# Reading a minibinder's interface with a phage tail protein

The starting design is a 72-residue minibinder that rests two helices and their connecting loop against a largely helical site on its target, a phage tail component domain protein.

Target sequence: MHINGKKVGFNKGFNIKPTVKTYRKANKMLIEVLKMSASANRLNAVEVDDPHYTEFVIKSVEDEDKLMEDGIKFLVDLFKLNEKQVEHLEESIPDSNVLANYLSYVIRRIKGQSDEEITLEDKKASVTQKESDPKK

Starting design: SALEEAMAIVEANLKAIELLFESGMSASRKRQLIRSVIKRIRRILDKIKDQDPEFASEVEAILEAVEDIINS

Here is the predicted structure of the unmutated complex.
């Protein structure tokens, strides 16, 4: 299976052979991506004057730091990166949002979605979000 | 005391700003959250500035320096 690497600084991408262990790790990584998204959404819904606001800020930073650590390790193990490639990966990812989006892409590829299916799904989500934001 | 409790909350929020600076969040997300925490701190300072104007002045100077950093 070939996985595109351009969004994280690798033009040639990567070839992997998924196993049961690969699918299990991808599912665990998906939970962490969803946890970071949930923390961000919770914080966005909390009023600045909420007595727990600072706790939600700290939790969001913690969930993001864990995603960054575990997400890099997941990609390193999956793509069998050497030390120079690890350094290049970390230099090519500007923030946790870019990493989370790439992890979501990789996980969907492992689960059998094509690049075309993922691109179409992401475009549909973008259009739907625009249409519901102005109405609600 | 109520003053000591308010000062502790201000210090915890200043620590949250430090953690936000050190995080891997996007620059725009960091600015958004840091501005929100600054606003929260200023509301607390307004409540206690008559009781400890020196503390309030010192914290306000820190907040202005933080704003200069995130707006540059």
């Amino acid at each position: 299976m070939h996985i595109n690497g351009k969004k994280v600084g690798f033009n040639k991408g990567f070839n992997i052979k998924p196993t049961v262990k690969t699918y299990r790790k991808a599912n665990k990584m998906l939970i962490e991506v969803l946890k970071m998204s949930a923390s961000a959404n919770r914080l966005n819904a909390v009023e600045v004057d909420d007595p727990h606001y600072t706790e939600f800020v700290i939790k969001s930073v913690e969930d993001e730091d864990k995603l960054m650590e575990d997400g890099i390790k997941f990609l390193v193990d999956l793509f069998k990166l050497n030390e120079k490639q690890v350094e290049h990966l970390e230099e090519s990812i500007p923030d946790s949002n870019v990493l989370a989006n790439y992890l979501s892409y990789v996980i969907r590829r492992i689960k059998g979605q094509s690049d075309e299916e993922i691109t179409l799904e992401d475009k549909k989500a973008s259009v739907t979000q625009k249409e519901s934001d102005p109405k609600k | 005391s109520a003053l000591e409790e308010a000062m502790a909350i201000v210090e915890a929020n200043l620590k949250a700003i430090e953690l936000l600076f050190e995080s891997g969040m996007s620059a725009s997300r960091k600015r958004q959250l840091i501005r929100s925490v600054i606003k929260r701190i200023r509301r607390i300072l307004d409540k206690i500035k008559d009781q400890d104007p020196e503390f309030a002045s010192e914290v306000e100077a820190i907040l202005e320096a933080v704003e200069d950093i995130i707006n540059s």

Binder helix 1 lies along target T54, V57 and V61, and the loop sets M25 against target S60, V61 and E64. Helix 2 meets target L43, N44 and Y53 and extends R40 and R43 toward an acidic target loop, V48 to D50.

All structures and outcomes here are predictions, with no affinity measurements behind them. Each step changes the baseline, meaning the best design so far.

## Step 1: N to H at position 13, L to K at position 19

Problem: Does helix 1 suit a ring and a new charge?

Solution: The pair is predicted to weaken binding. N13 hydrogen-bonds to target T54, while L19 grazes target I58 and V61. The variant has no reliable placement, and either change could be responsible.

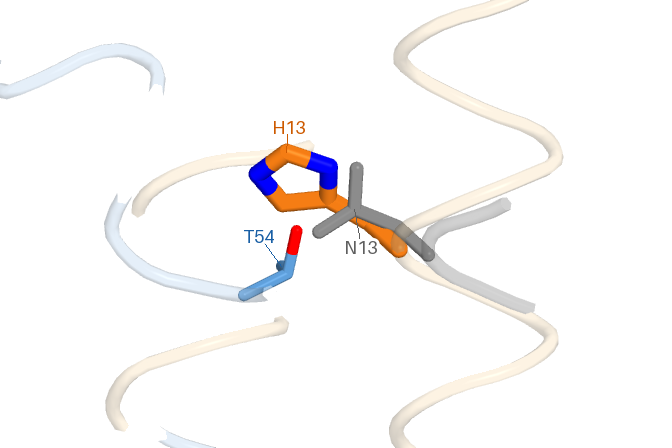
N to H at position 13 beside target T54, with the old side chain gray, the new orange and target residues blue. In every panel, a dashed line is a polar contact in that particular model; the description keeps to bonds found in a majority of the models.

## Step 2: R to G at position 40

Problem: What follows from removing this helix 2 side chain?

Solution: The modelled interface deteriorates sharply. R40 hydrogen-bonds to target T54 and the backbone of target V48 and D50, and leans on target Y53. Glycine cannot reach them and may loosen the helix, plausibly explaining why docking becomes uncertain.

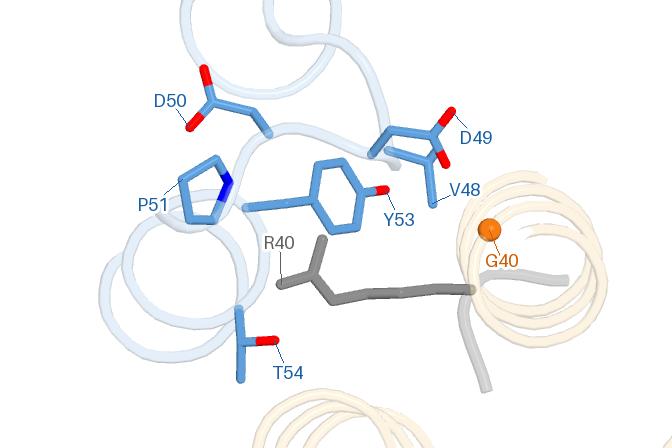
R to G at position 40, with target V48, D50, Y53 and T54.

## Step 3: M to V at position 25, R to E at position 29

Problem: How do a branched loop residue and a charge reversal in helix 2 fare?

Solution: The calculation strongly disfavors them and finds no convincing fit. Valine may fall short of the surface M25 covers, or glutamate may forfeit R29's hydrogen bond to target N44.

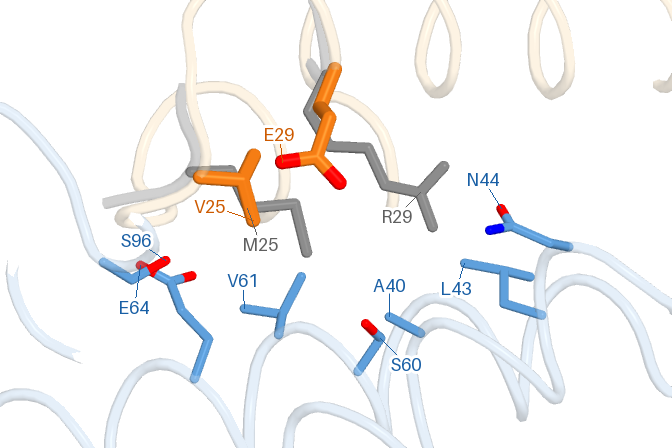
Binder V25 and E29 overlaid on the baseline pose, near target N44, V61 and E64.

## Step 4: D to R at position 46

Problem: Does reversing a charge late in helix 2 matter?

Solution: Predicted binding is essentially unchanged, and the baseline stays. Neither residue keeps steady contact with the target.

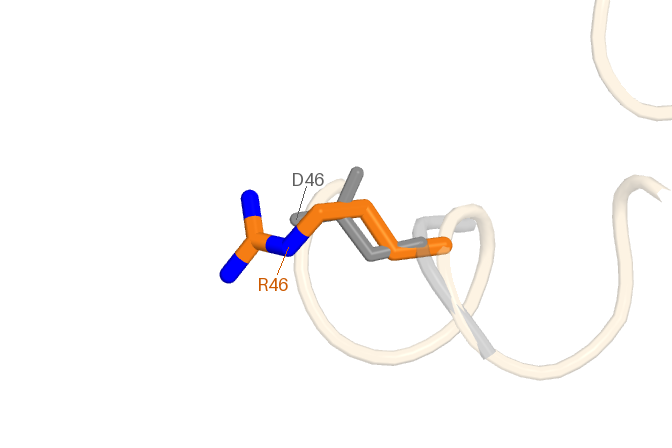
D to R at position 46, with no target residue close enough to draw.

## Step 5: L to I at position 20, R to M at position 40

Problem: What do these nonpolar replacements, one per helix, bring?

Solution: They are predicted to weaken binding greatly, leaving the placement unresolved. Methionine has length but lacks arginine's charge and hydrogen-bond donors. Isoleucine may also disturb the fit L20 has against target V57 and V61.

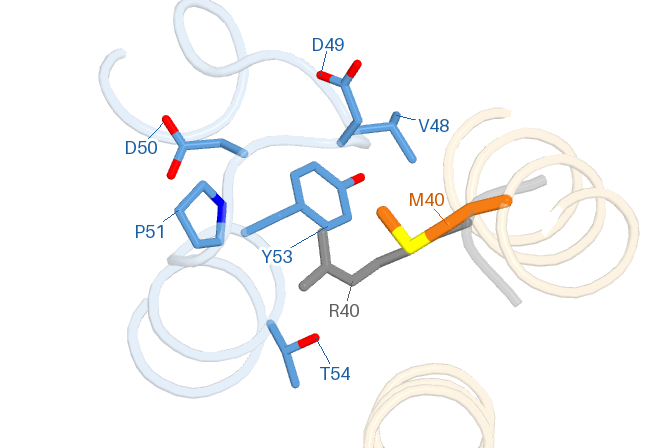
R to M at position 40, near target V48, D50 and Y53.

## Step 6: A to S at position 12, R to E at position 40

Problem: What about a hydroxyl on helix 1 and an acid on helix 2?

Solution: The pair is heavily disfavored, with no dependable bound model. A12 only brushes target T54, so the likelier cause is glutamate facing the negative charges of target D49 and D50.

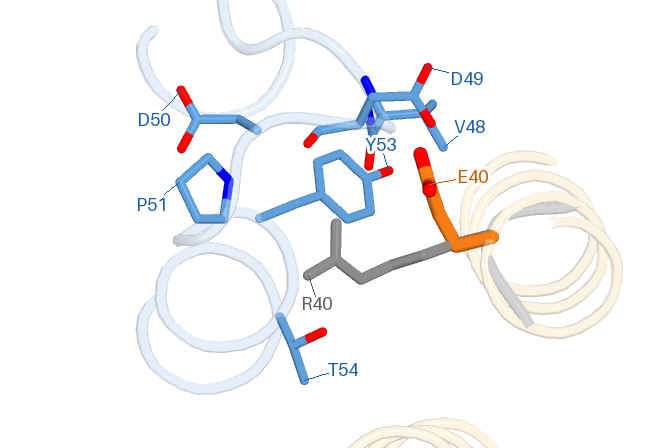
R to E at position 40, overlaid on the baseline pose near target D49 and D50.

## Step 7: Q to K at position 32, V to F at position 37

Problem: How does helix 2 take extra charge and bulk?

Solution: The modelled interface deteriorates. Q32 lightly touches target N44, as V37 does target Y53 and V57. Phenylalanine might crowd that space, but the variant's placement is too uncertain to tell.

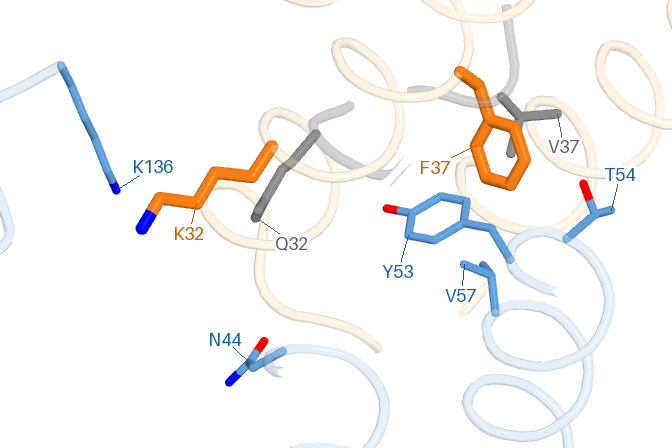
Binder K32 and F37, with target N44, Y53 and V57.

## Step 8: G to A at position 24, M to R at position 25

Problem: Does the loop suit a methyl group and a positive charge?

Solution: Predicted binding weakens greatly, and no clear docking emerges. The G24 backbone hydrogen-bonds to target E64 and S96. Alanine may restrict that turn, while arginine may pack poorly against target V61.

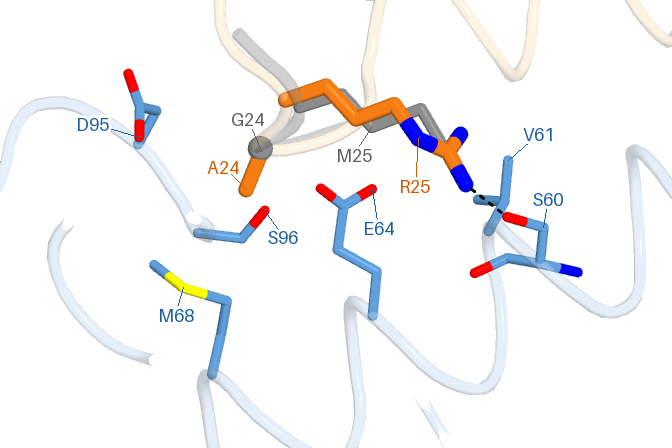
Binder A24 and R25, with target V61, E64 and S96.

## Step 9: R to L at position 29, R to N at position 40

Problem: Can shorter, neutral residues replace two helix 2 arginines?

Solution: The calculation strongly disfavors this and cannot place the binder reliably. Leucine's side chain cannot hydrogen-bond to target N44, and asparagine is probably too short for the acidic loop.

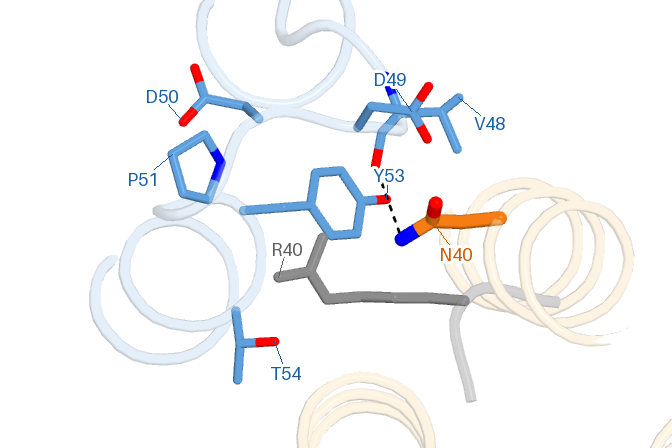
R to N at position 40, near target V48, D49 and D50.

## Step 10: R to E at position 29, L to H at position 33

Problem: How do an acid and a polar ring fare early in helix 2?

Solution: They are predicted to weaken binding. R29's bond to target N44 and L33's nonpolar contact with target L43 may both suffer, though no trustworthy model shows how.

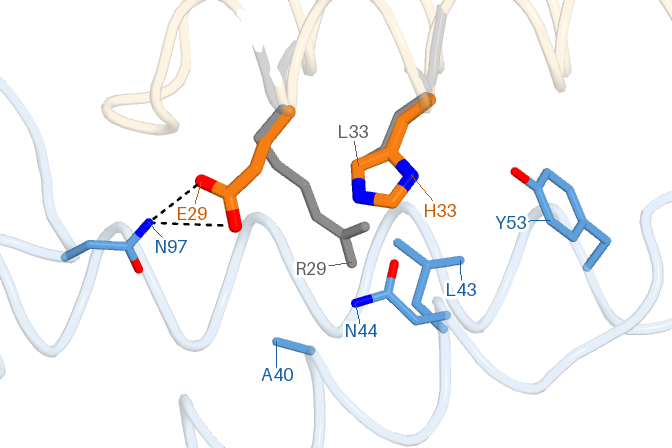
Binder E29 and H33, with target L43 and N44.

## Step 11: N to T at position 13

Problem: What happens when a helix 1 amide gives way to a hydroxyl?

Solution: The modelled interface improves, and this becomes the baseline. T13 keeps the hydrogen bond to target T54, with less packing there. Elsewhere, V37 now rests on target V57 and K39 on target V48, suggesting that compact threonine lets helix 2 settle closer.

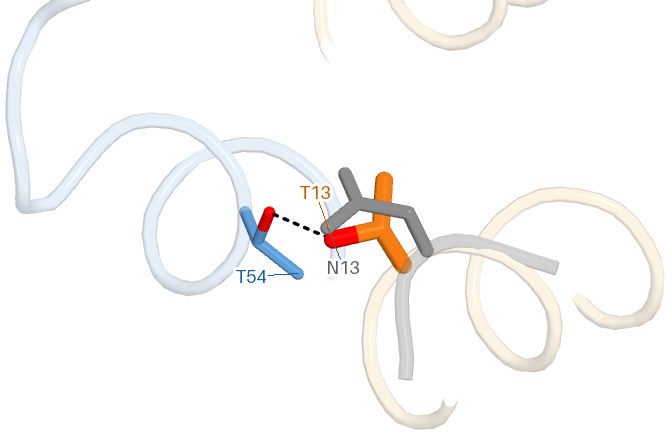
N to T at position 13, beside target T54.

## Step 12: G to I at position 24

Problem: What does a branched side chain do in the loop?

Solution: The calculation disfavors it. I24 touches target D65 and M68 and makes a backbone hydrogen bond to target D65, while R43 gains contact with target V48. Glycine's backbone bond to target S96 disappears, however, and that bond or glycine's flexibility may matter more.

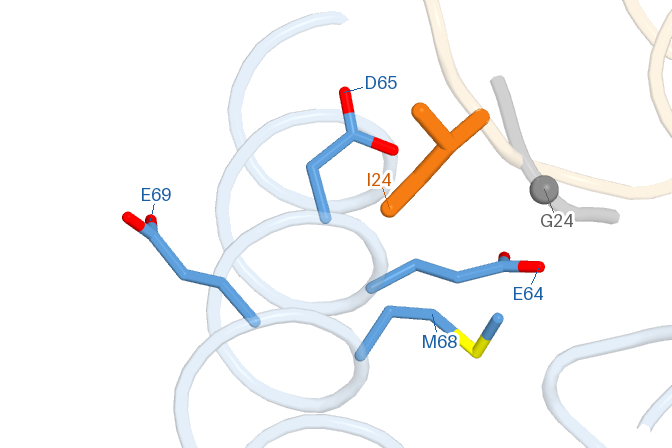
G to I at position 24, with target D65 and M68.

## Step 13: M to G at position 25, R to H at position 43

Problem: Do smaller residues suit the loop and helix 2?

Solution: The modelled interface deteriorates severely, with no settled arrangement. Glycine removes the side chain covering target S60, V61 and E64, and mostly neutral histidine is unlikely to preserve R43's salt bridge to target D49.

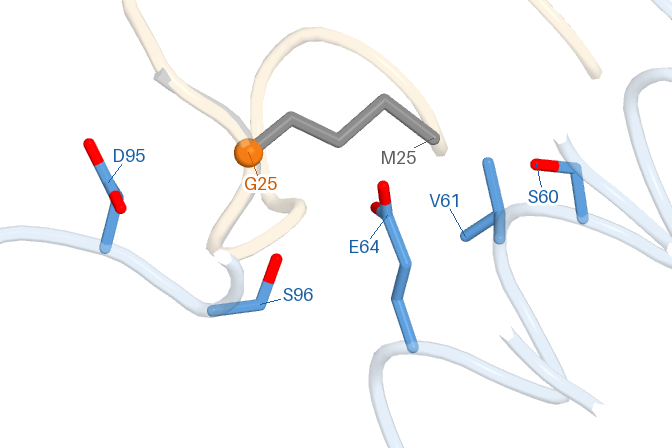
M to G at position 25, with target S60, V61 and E64.

## Step 14: S to K at position 23, R to Y at position 40

Problem: What comes of a loop charge and a helix 2 aromatic ring?

Solution: Binding is predicted to weaken greatly, and the docking is doubtful. S23 merely skims target V61, so suspicion falls on tyrosine, a rigid, uncharged substitute at the acidic loop.

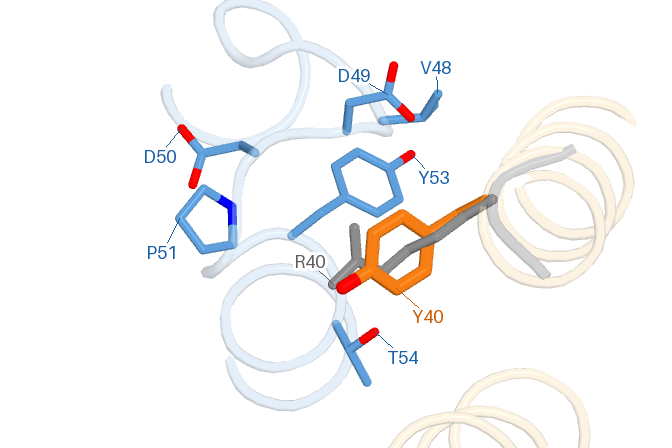
R to Y at position 40, overlaid on the baseline pose near target V48, D50 and Y53.

## Step 15: A to L at position 12, R to K at position 40

Problem: How do more bulk on helix 1 and a different base on helix 2 fare?

Solution: They are predicted to strengthen binding, and both enter the baseline. K40 loses arginine's bond to target T54 but keeps the bonds to the target's V48 and D50 backbone and the packing against target V48 and Y53. L12 covers target T54 and I58, and A16 also reaches target I58, although V37 leaves target V57. Lysine apparently preserves the anchor while leucine adds packing, but neither is tested alone.

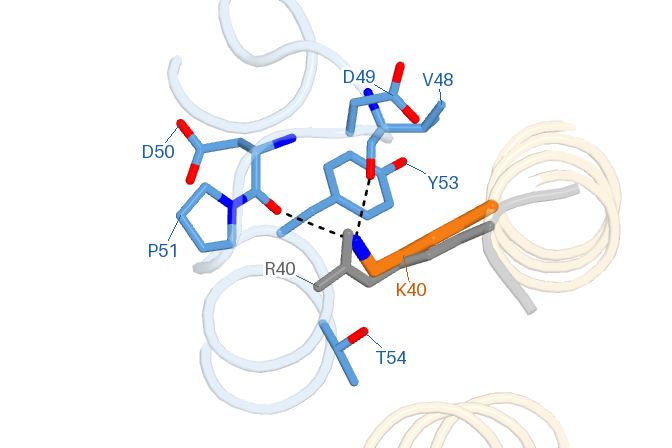
R to K at position 40, with target V48, D50 and Y53.

## Step 16: L to I at position 33

Problem: Does moving a side-chain branch in helix 2 matter?

Solution: The modelled interface holds about level, so L33 stays. Both isomers contact target L43, and isoleucine's added contact with target V57 brings no evident benefit.

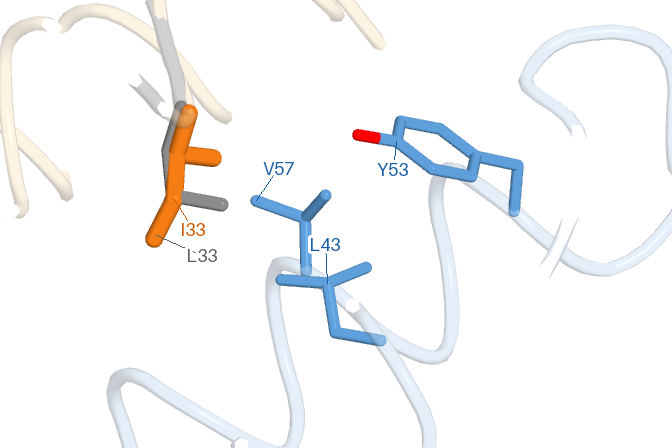
L to I at position 33, with target L43 and V57.

## Step 17: M to K at position 7, S to N at position 36

Problem: What do a helix 1 charge and a helix 2 amide do?

Solution: The calculation favors the pair, and both carry forward. S36 rests against target Y53, whereas N36 also hydrogen-bonds to it and reaches target V48. Position 7 has no lasting target contact either way, making N36 the likelier, though unproven, contributor.

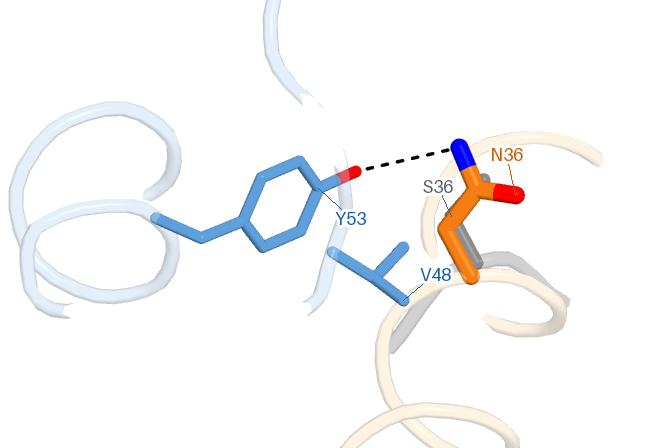
S to N at position 36, with target V48 and Y53.

## Step 18: L to Y at position 19, M to N at position 25

Problem: How do a ring on helix 1 and an amide in the loop fare?

Solution: Predicted binding weakens sharply. Y19 keeps leucine's contact with target I58 and adds target V61, while N25 hydrogen-bonds to target E64 and G24 gains a backbone bond to target S96. Yet M25's packing vanishes, A16 leaves target I58 and L20 leaves target V61. The new bonds probably cannot repay that lost nonpolar contact.

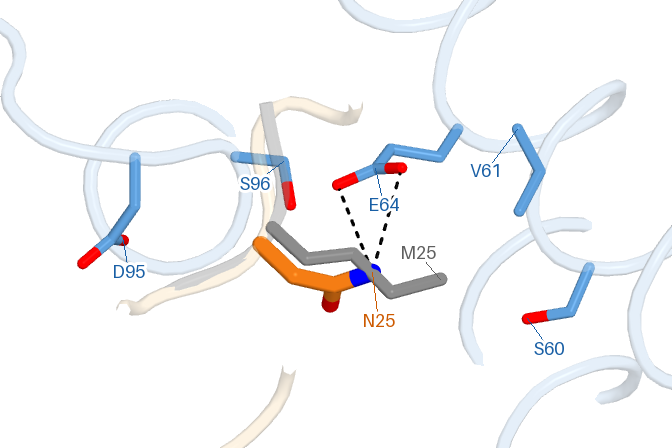
M to N at position 25, with target S60, V61 and E64.

## What the target wants from a binder

The best design, from step 17, carries K7, L12, T13, N36 and K40, and the calculation ranks it far above the start.

Final design: SALEEAKAIVELTLKAIELLFESGMSASRKRQLIRNVIKKIRRILDKIKDQDPEFASEVEAILEAVEDIINS

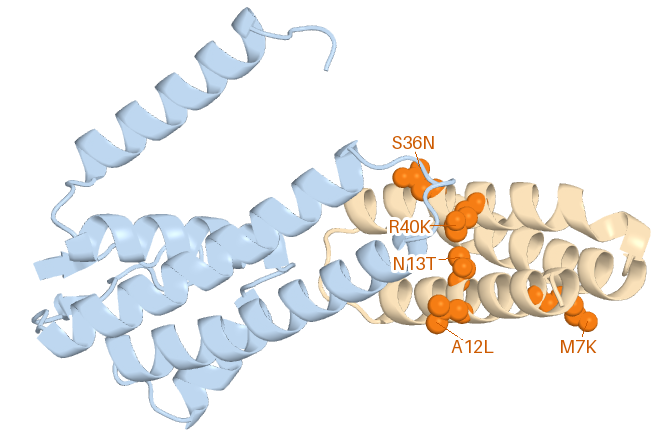
The final complex, with the target pale blue, the binder pale orange and side chains differing from the start as orange spheres.

The predictions favor a long, positive side chain at binder position 40, donating hydrogen bonds to the backbone of the target's acidic loop, with R43 pairing with target D49. They also favor nonpolar L12, A16, L19, L20 and M25 along the target helix from T54 to E64, and leucine or isoleucine at position 33 against target L43. Polar T13, R29 and N36 supply hydrogen bonds to target T54, N44 and Y53 respectively, while glycine suits position 24.

The calculation disfavors every variant with a neutral or acidic residue at position 40, and every one replacing G24, M25 or R29, although the evidence for the last two comes only from paired changes.